# Mutational analysis of a nanobody against truncated hemoglobin GlbN

The starting design is a 117-residue nanobody modelled against a largely helical, aspartate-rich surface of the bacterial group 1 truncated hemoglobin GlbN. All structures and effects described here come from computational prediction rather than measurement.

Target sequence: MAVTLFEKYGGFANLSKIIMAFYDKAIDSDVIGPFFDDIDMRRLVDHQTKFIASVMGGPVAYADDTLRRVHATLAIDRGSFDEMSRLLRETLQEFRLEAADVDMVMNEIEARAPAIISGQDR

Starting nanobody: EVQLVESGGGLVQPGGSLTLSCAASGFTFRKYFMAWYRQAPGKKRELVAFIGVFGKTDYMDSVKGRFTISRDNAKNSVYLQMNSLRAEDTAVYYCAALRRRGRVLSWGQGTLVTVSS

The predicted pose of the binder on its target:
Amino acid sequence: MAVTLFEKYGGFANLSKIIMAFYDKAIDSDVIGPFFDDIDMRRLVDHQTKFIASVMGGPVAYADDTLRRVHATLAIDRGSFDEMSRLLRETLQEFRLEAADVDMVMNEIEARAPAIISGQDR
Amino acid sequence: EVQLVESGGGLVQPGGSLTLSCAASGFTFRKYFMAWYRQAPGKKRELVAFIGVFGKTDYMDSVKGRFTISRDNAKNSVYLQMNSLRAEDTAVYYCAALRRRGRVLSWGQGTLVTVSS
């Protein structure tokens, strides 16, 4: 049986560490940091860990309606999405994911941009 | 009111060690970045060590491998372990709470570290 990226890179435990490292970068960003000033970061890390687990083939279903619902109040535009994507790519590289695997994850996230970006790419 | 109270400074010989502590109050500690800065006489205050909400650390080059920043969210405290101290480390050390790097919410009063023979 083929090993998912989720299994290859250590499952929920390691992915949670990756997502926490990503959010330390995101909070520090002048572009997207302000989005997080009033957010419960522990709940956010949990949601994003599940989302990325789904992208990596893990045992989680994460529908586009769920993405739209959790992002609806954030007013994420294309620029903010691109900054988040850049920081996530950096984080995956720091955790030594192979380049092809990083590209696959980032491509899957880009495919979901319409569900994440508030109304501007319709 | 936001308060940051440093302790642990003192006189130490070159090659020695000190642990600085900073007790924080008046804000939701776990939501803020914490940092140590230092200022030697006649010099600008400079970032020494930085720790994120989830524990990401960063250090100025001259202290890398010698200094370790840590935080304890249960005690609302941040620490700086300083090993292999050098004369150039002599400065007043300040604890800082930050919303983002470069956006300091509050400063402590400072604690003097003197490294001298």

Numbering is sequential along each chain and follows no antibody scheme. In CDR2, the backbone from V53 to K56 hydrogen-bonds to target D24, while F54 lies against target M20, Y23, D24, M41 and V45. F33 of CDR1 rests on target I27 and D28. In CDR3, R99 and R100 form salt bridges with target D37, and R101 with target D28.

Each candidate is built on the template, the best design so far, and replaces it only by ranking higher.

## R101→N

The takeaway for R101→N is that predicted binding deteriorates sharply. Arginine meets target D28 through a salt bridge and a backbone hydrogen bond, whereas the mutant cannot be placed reliably. Asparagine, shorter and neutral, probably cannot replace that charge pairing.

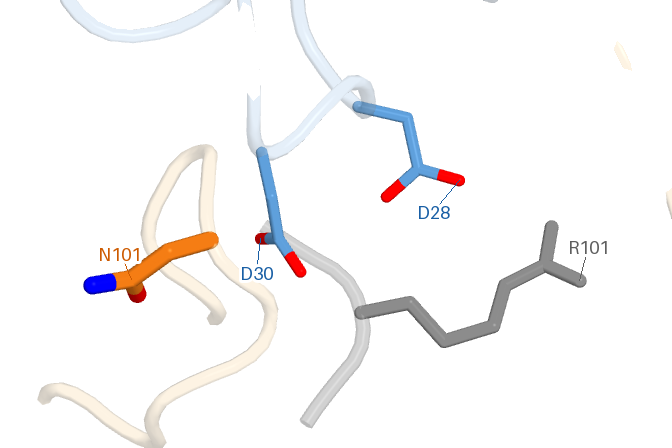
R101→N overlaid on the template's pose near target D28 and D30, with the old side chain gray, the new one orange and target residues blue. Each close-up shows one of several predicted models, with close polar atoms joined by dashes; a bond that most other predictions lack is treated as absent in the text.

## R100→H

Between R100→H and the template, the predicted advantage lies heavily with the template. Besides pairing with target D37, arginine hydrogen-bonds to the target backbone at I27 and G33. The mutant has no dependable pose, plausibly because histidine lacks the reach and steady charge these contacts require.

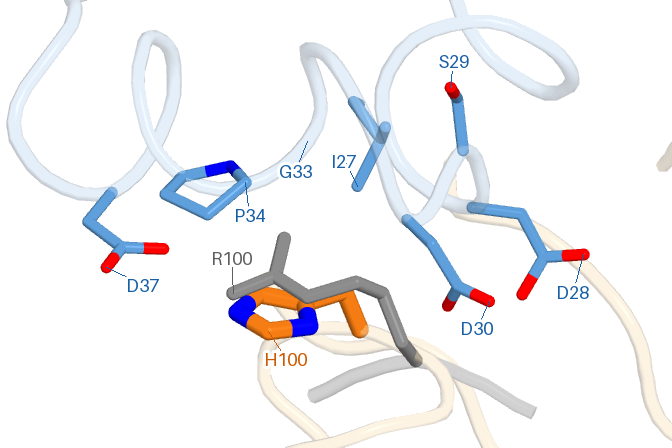
R100→H with target I27, D28, G33, P34 and D37.

## F33→N

Predicted binding under F33→N is severely impaired. The phenyl ring covers target I27 and D28, and the complex becomes uncertain without it. A small polar amide is presumably a poor partner for the isoleucine.

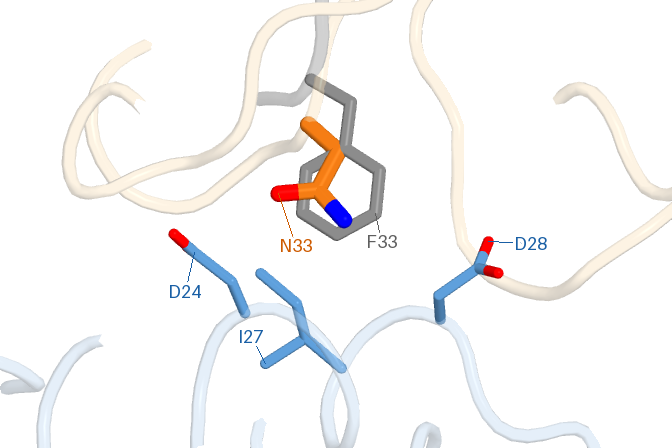
F33→N beside target D24, I27 and D28.

## G52→S

For this binder, G52→S is predicted to hinder binding. Glycine only grazes target D24, and the mutant's placement is unresolved. Serine may crowd or reshape the adjoining CDR2 turn, but the contacts do not establish this.

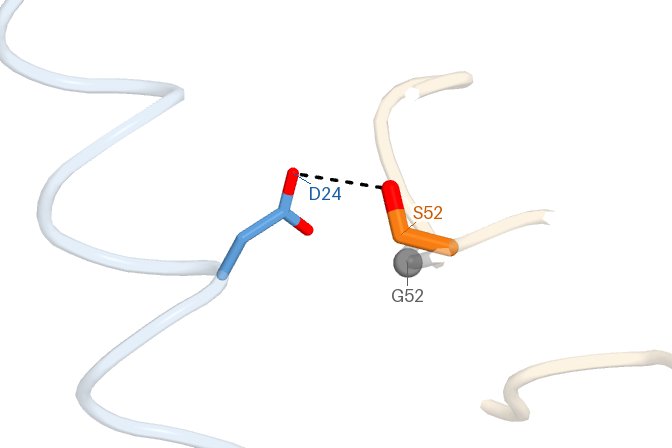
G52→S next to target D24.

## K56→I

Should the binder carry K56→I, its affinity is expected to fall steeply. Lysine lies against target D24 and hydrogen-bonds to it through the backbone; no trustworthy arrangement emerges with isoleucine. Losing a positive charge beside the aspartate may contribute.

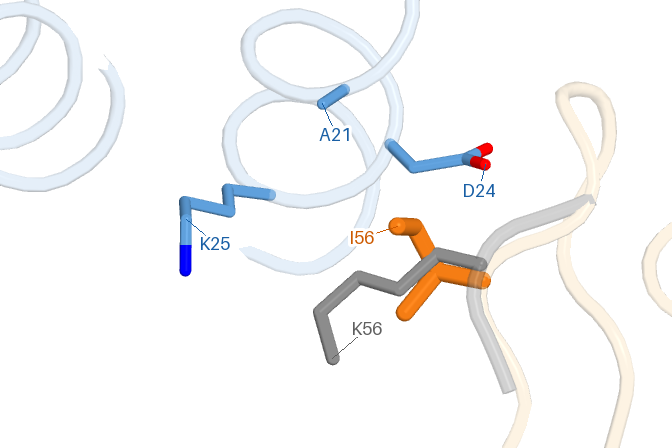
K56→I near target A21, D24 and K25.

## R103→G

The result for R103→G is a large deterioration in computed binding. R103 has no persistent target contact and the mutant lacks a reliable pose, so contacts do not explain the loss. Reduced positive charge and a looser CDR3 are both possibilities.

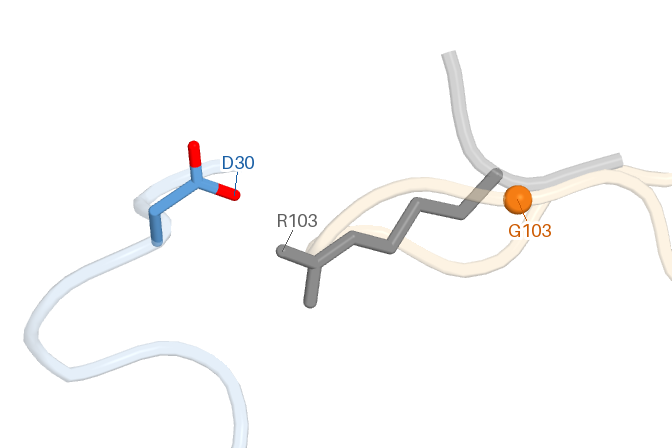
R103→G overlaid on the template's pose near target D30.

## F33→I + K56→R

Set against the template, F33→I + K56→R has the advantage in predicted binding. Binder I33 keeps contact with target D28 but not I27, and binder R100 loses its hydrogen bonds to the target backbone. R56 preserves the contacts with target D24 and also reaches target K25, despite their like charges. Arginine may outweigh the losses, though this pair alone cannot apportion credit. The candidate replaces the starting design as the template.

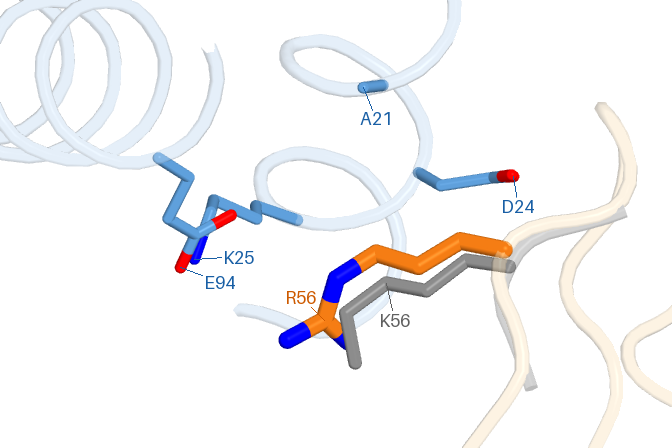
K56→R with target A21, D24, K25 and E94.

## F50→P

Modelled binding under F50→P is impaired. Phenylalanine touches target D28 whereas proline makes no lasting contact, although binder R101 now leans on that aspartate. The lost ring may matter, as may proline's tendency to distort a β-strand.

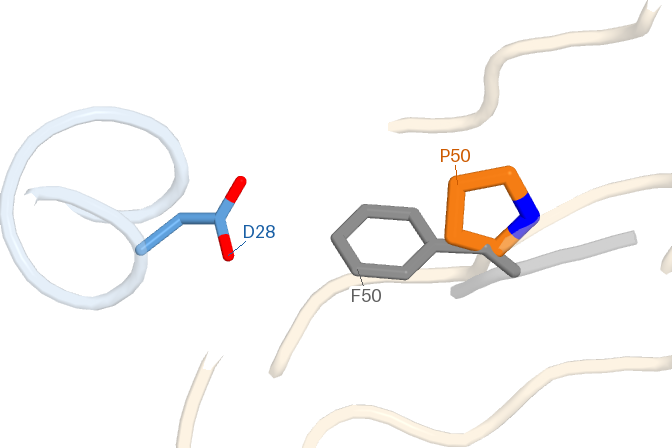
F50→P beside target D28.

## R100→Y

In this nanobody, R100→Y greatly hinders predicted binding. The template's arginine touches target D28 and P34 and pairs with D37, while the mutant finds no convincing position. As with histidine, a ring appears to be no substitute for a long, positively charged side chain.

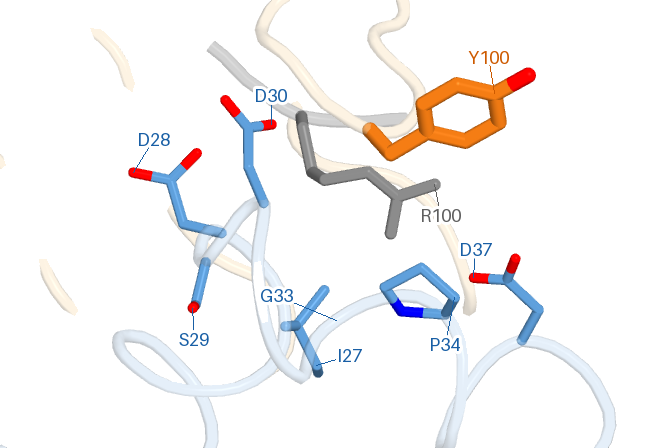
R100→Y overlaid on the template's pose near target D28, G33, P34 and D37.

## I33→F

If the binder takes I33→F, its affinity is expected to rise. Where isoleucine meets only target D28, the restored ring spans D24, I27 and D28. Binder R100 regains its hydrogen bonds to the target backbone, although binder R99 no longer rests against target D37.

This candidate becomes the template. It differs from the start only by K56→R, which isolates that mutation as favorable and indicates that isoleucine was a liability in the earlier pair.

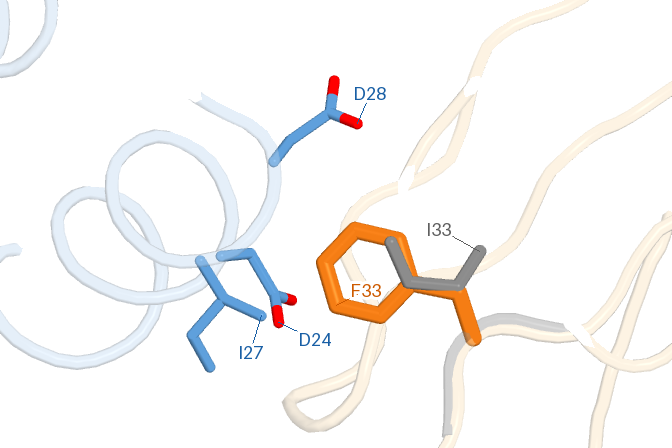
I33→F with target D24, I27 and D28.

## R56→N + R101→F

The takeaway for R56→N + R101→F is that modelled binding deteriorates greatly. The arginines contact target D24 and K25, and target D28, respectively; without them the binding geometry is uncertain. Removing positive charge from an acidic interface is a likely cause, but the two effects cannot be separated.

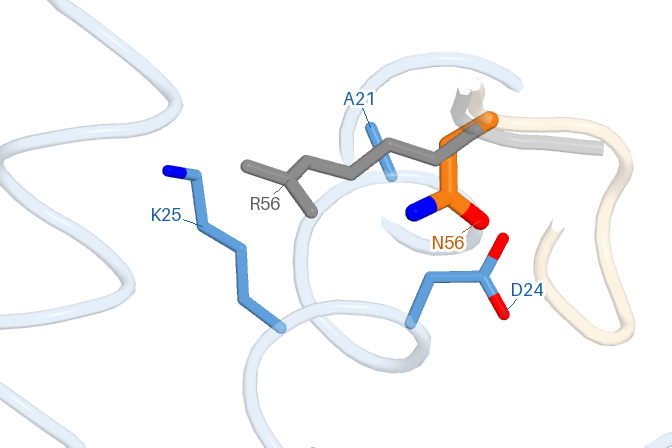
R56→N overlaid on the template's pose near target A21, D24 and K25.

## R56→I + R103→L

Comparing R56→I + R103→L with the template gives the predicted advantage to the template. Binder I56 keeps the contacts with target D24 and exchanges target K25 for A21. L103, like the arginine before it, has no stable partner, while binder R99 settles back against target D37. Isoleucine can therefore fit at position 56, and the loss may instead reflect reduced charge at either site.

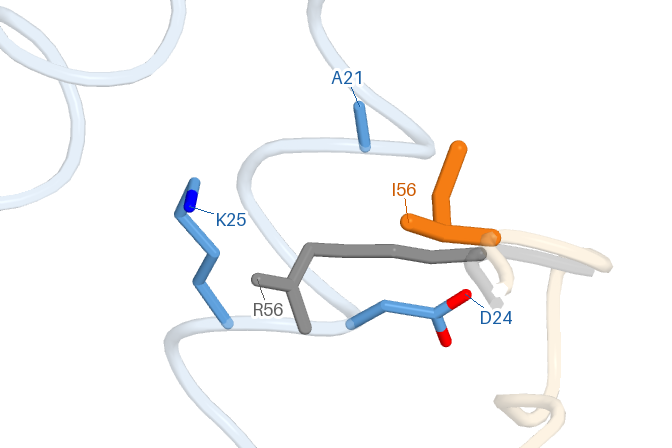
R56→I with target A21, D24 and K25.

## G52→R + V53→N

Computed binding under G52→R + V53→N is strongly impaired. In the template, G52 sits just beside target D24, while V53 hydrogen-bonds to it through the backbone and touches target I27. The mutant cannot be positioned with confidence. Added bulk at 52, lost hydrophobicity at 53, or both could be responsible.

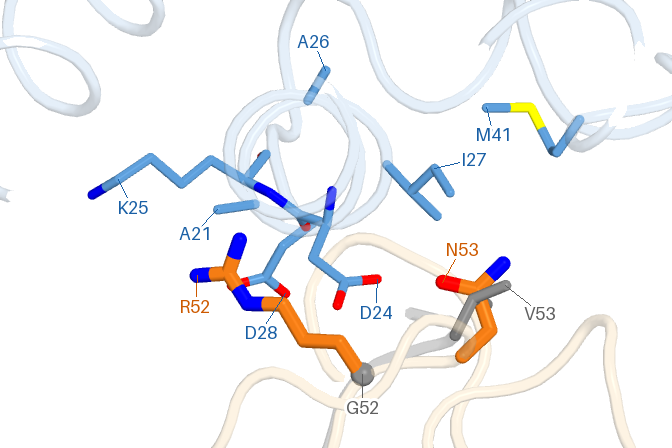
G52→R + V53→N overlaid on the template's pose near target A21, D24, I27, D28 and M41.

## K31→M + G102→S

For this binder, K31→M + G102→S is predicted to help binding. Neither original residue engages the target consistently. M31 now lies against target I39 and D40, and the S102 side chain offers a hydroxyl where a hydrogen bond to target D30 appears. Salt bridges also form from binder R30 to target D40 and from binder R99 to target D38. Broader coverage of the target's loops probably explains the gain, though neither mutation is tested alone. Both pass into the template.

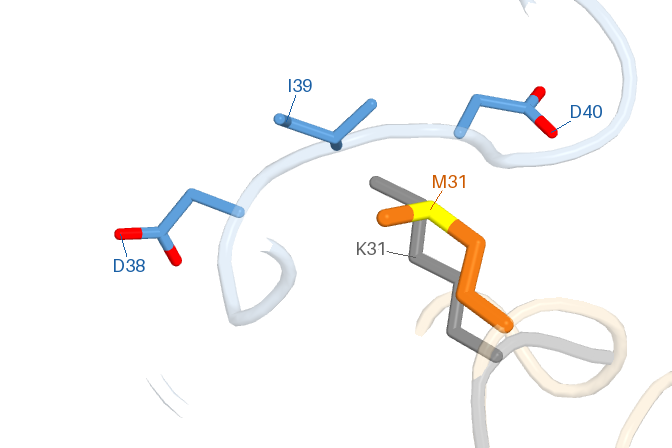
K31→M beside target D38, I39 and D40.

## R99→K

Should the binder carry R99→K, its predicted affinity holds roughly steady. Lysine still touches target D37 but loses the salt bridge to target D38, and binder R100 gives up its hydrogen bond to target G33. Retaining a positive charge may be enough here. The template keeps arginine.

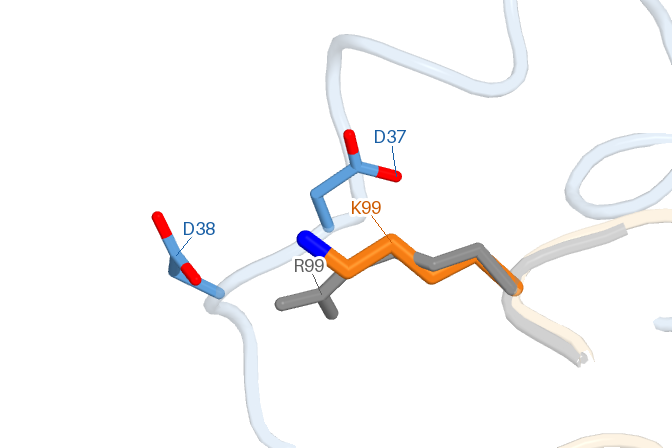
R99→K near target D37 and D38.

## F33→Y + V53→Q

The outcome for F33→Y + V53→Q is a steep decline in predicted binding. Both positions retain their contacts, and Y33 even adds a hydrogen bond to the backbone of target D24, so the contacts leave the result unexplained. Burying polar groups near target I27 may be costly, but neither mutation can be singled out.

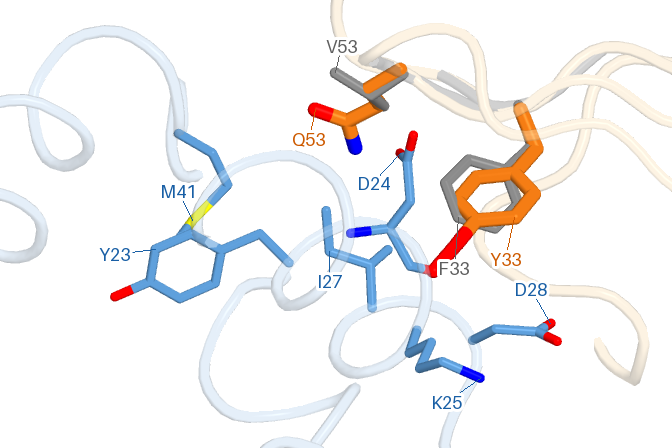
F33→Y + V53→Q among target Y23, D24, I27, D28 and M41.

## The resulting design and the target's preferences

The best design carries K31→M + K56→R + G102→S. It ranks far above the start in predicted binding, and its interface is modelled with moderate confidence.

Final nanobody: EVQLVESGGGLVQPGGSLTLSCAASGFTFRMYFMAWYRQAPGKKRELVAFIGVFGRTDYMDSVKGRFTISRDNAKNSVYLQMNSLRAEDTAVYYCAALRRRSRVLSWGQGTLVTVSS

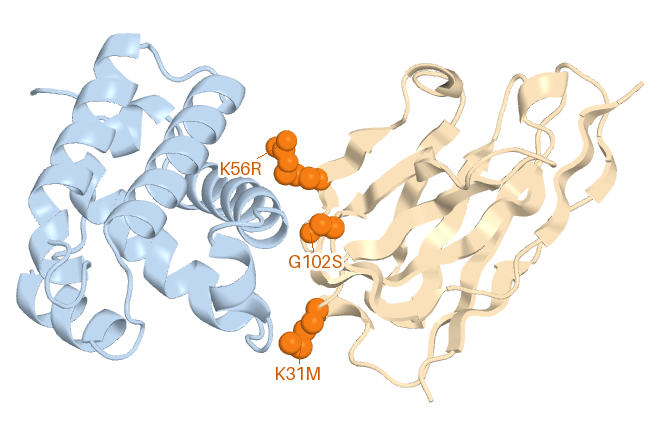
The final complex, with the target pale blue, the binder pale orange and side chains that differ from the start as orange spheres.

The predictions favor a binder that combines hydrophobic contacts on the target's helices with positive charge facing its aspartates. On the binder, phenylalanine at 33 and valine at 53 cover target I27, while the CDR2 backbone holds target D24. F54, never varied here, fills the patch around target M20, Y23 and M41.

Arginine is preferred at binder positions 100 and 101, opposite target D37 and D28, and at 56, which pairs with target E94 in the final model. Position 99 accepts arginine or lysine. Together, binder M31 and S102 extend the interface onto the target's loops.

The predictions argue against replacing these arginines with neutral residues, and the caution extends to binder R103 despite its lack of a steady contact. They also disfavor enlarging G52, placing proline at 50, and introducing polar side chains where the binder covers target I27.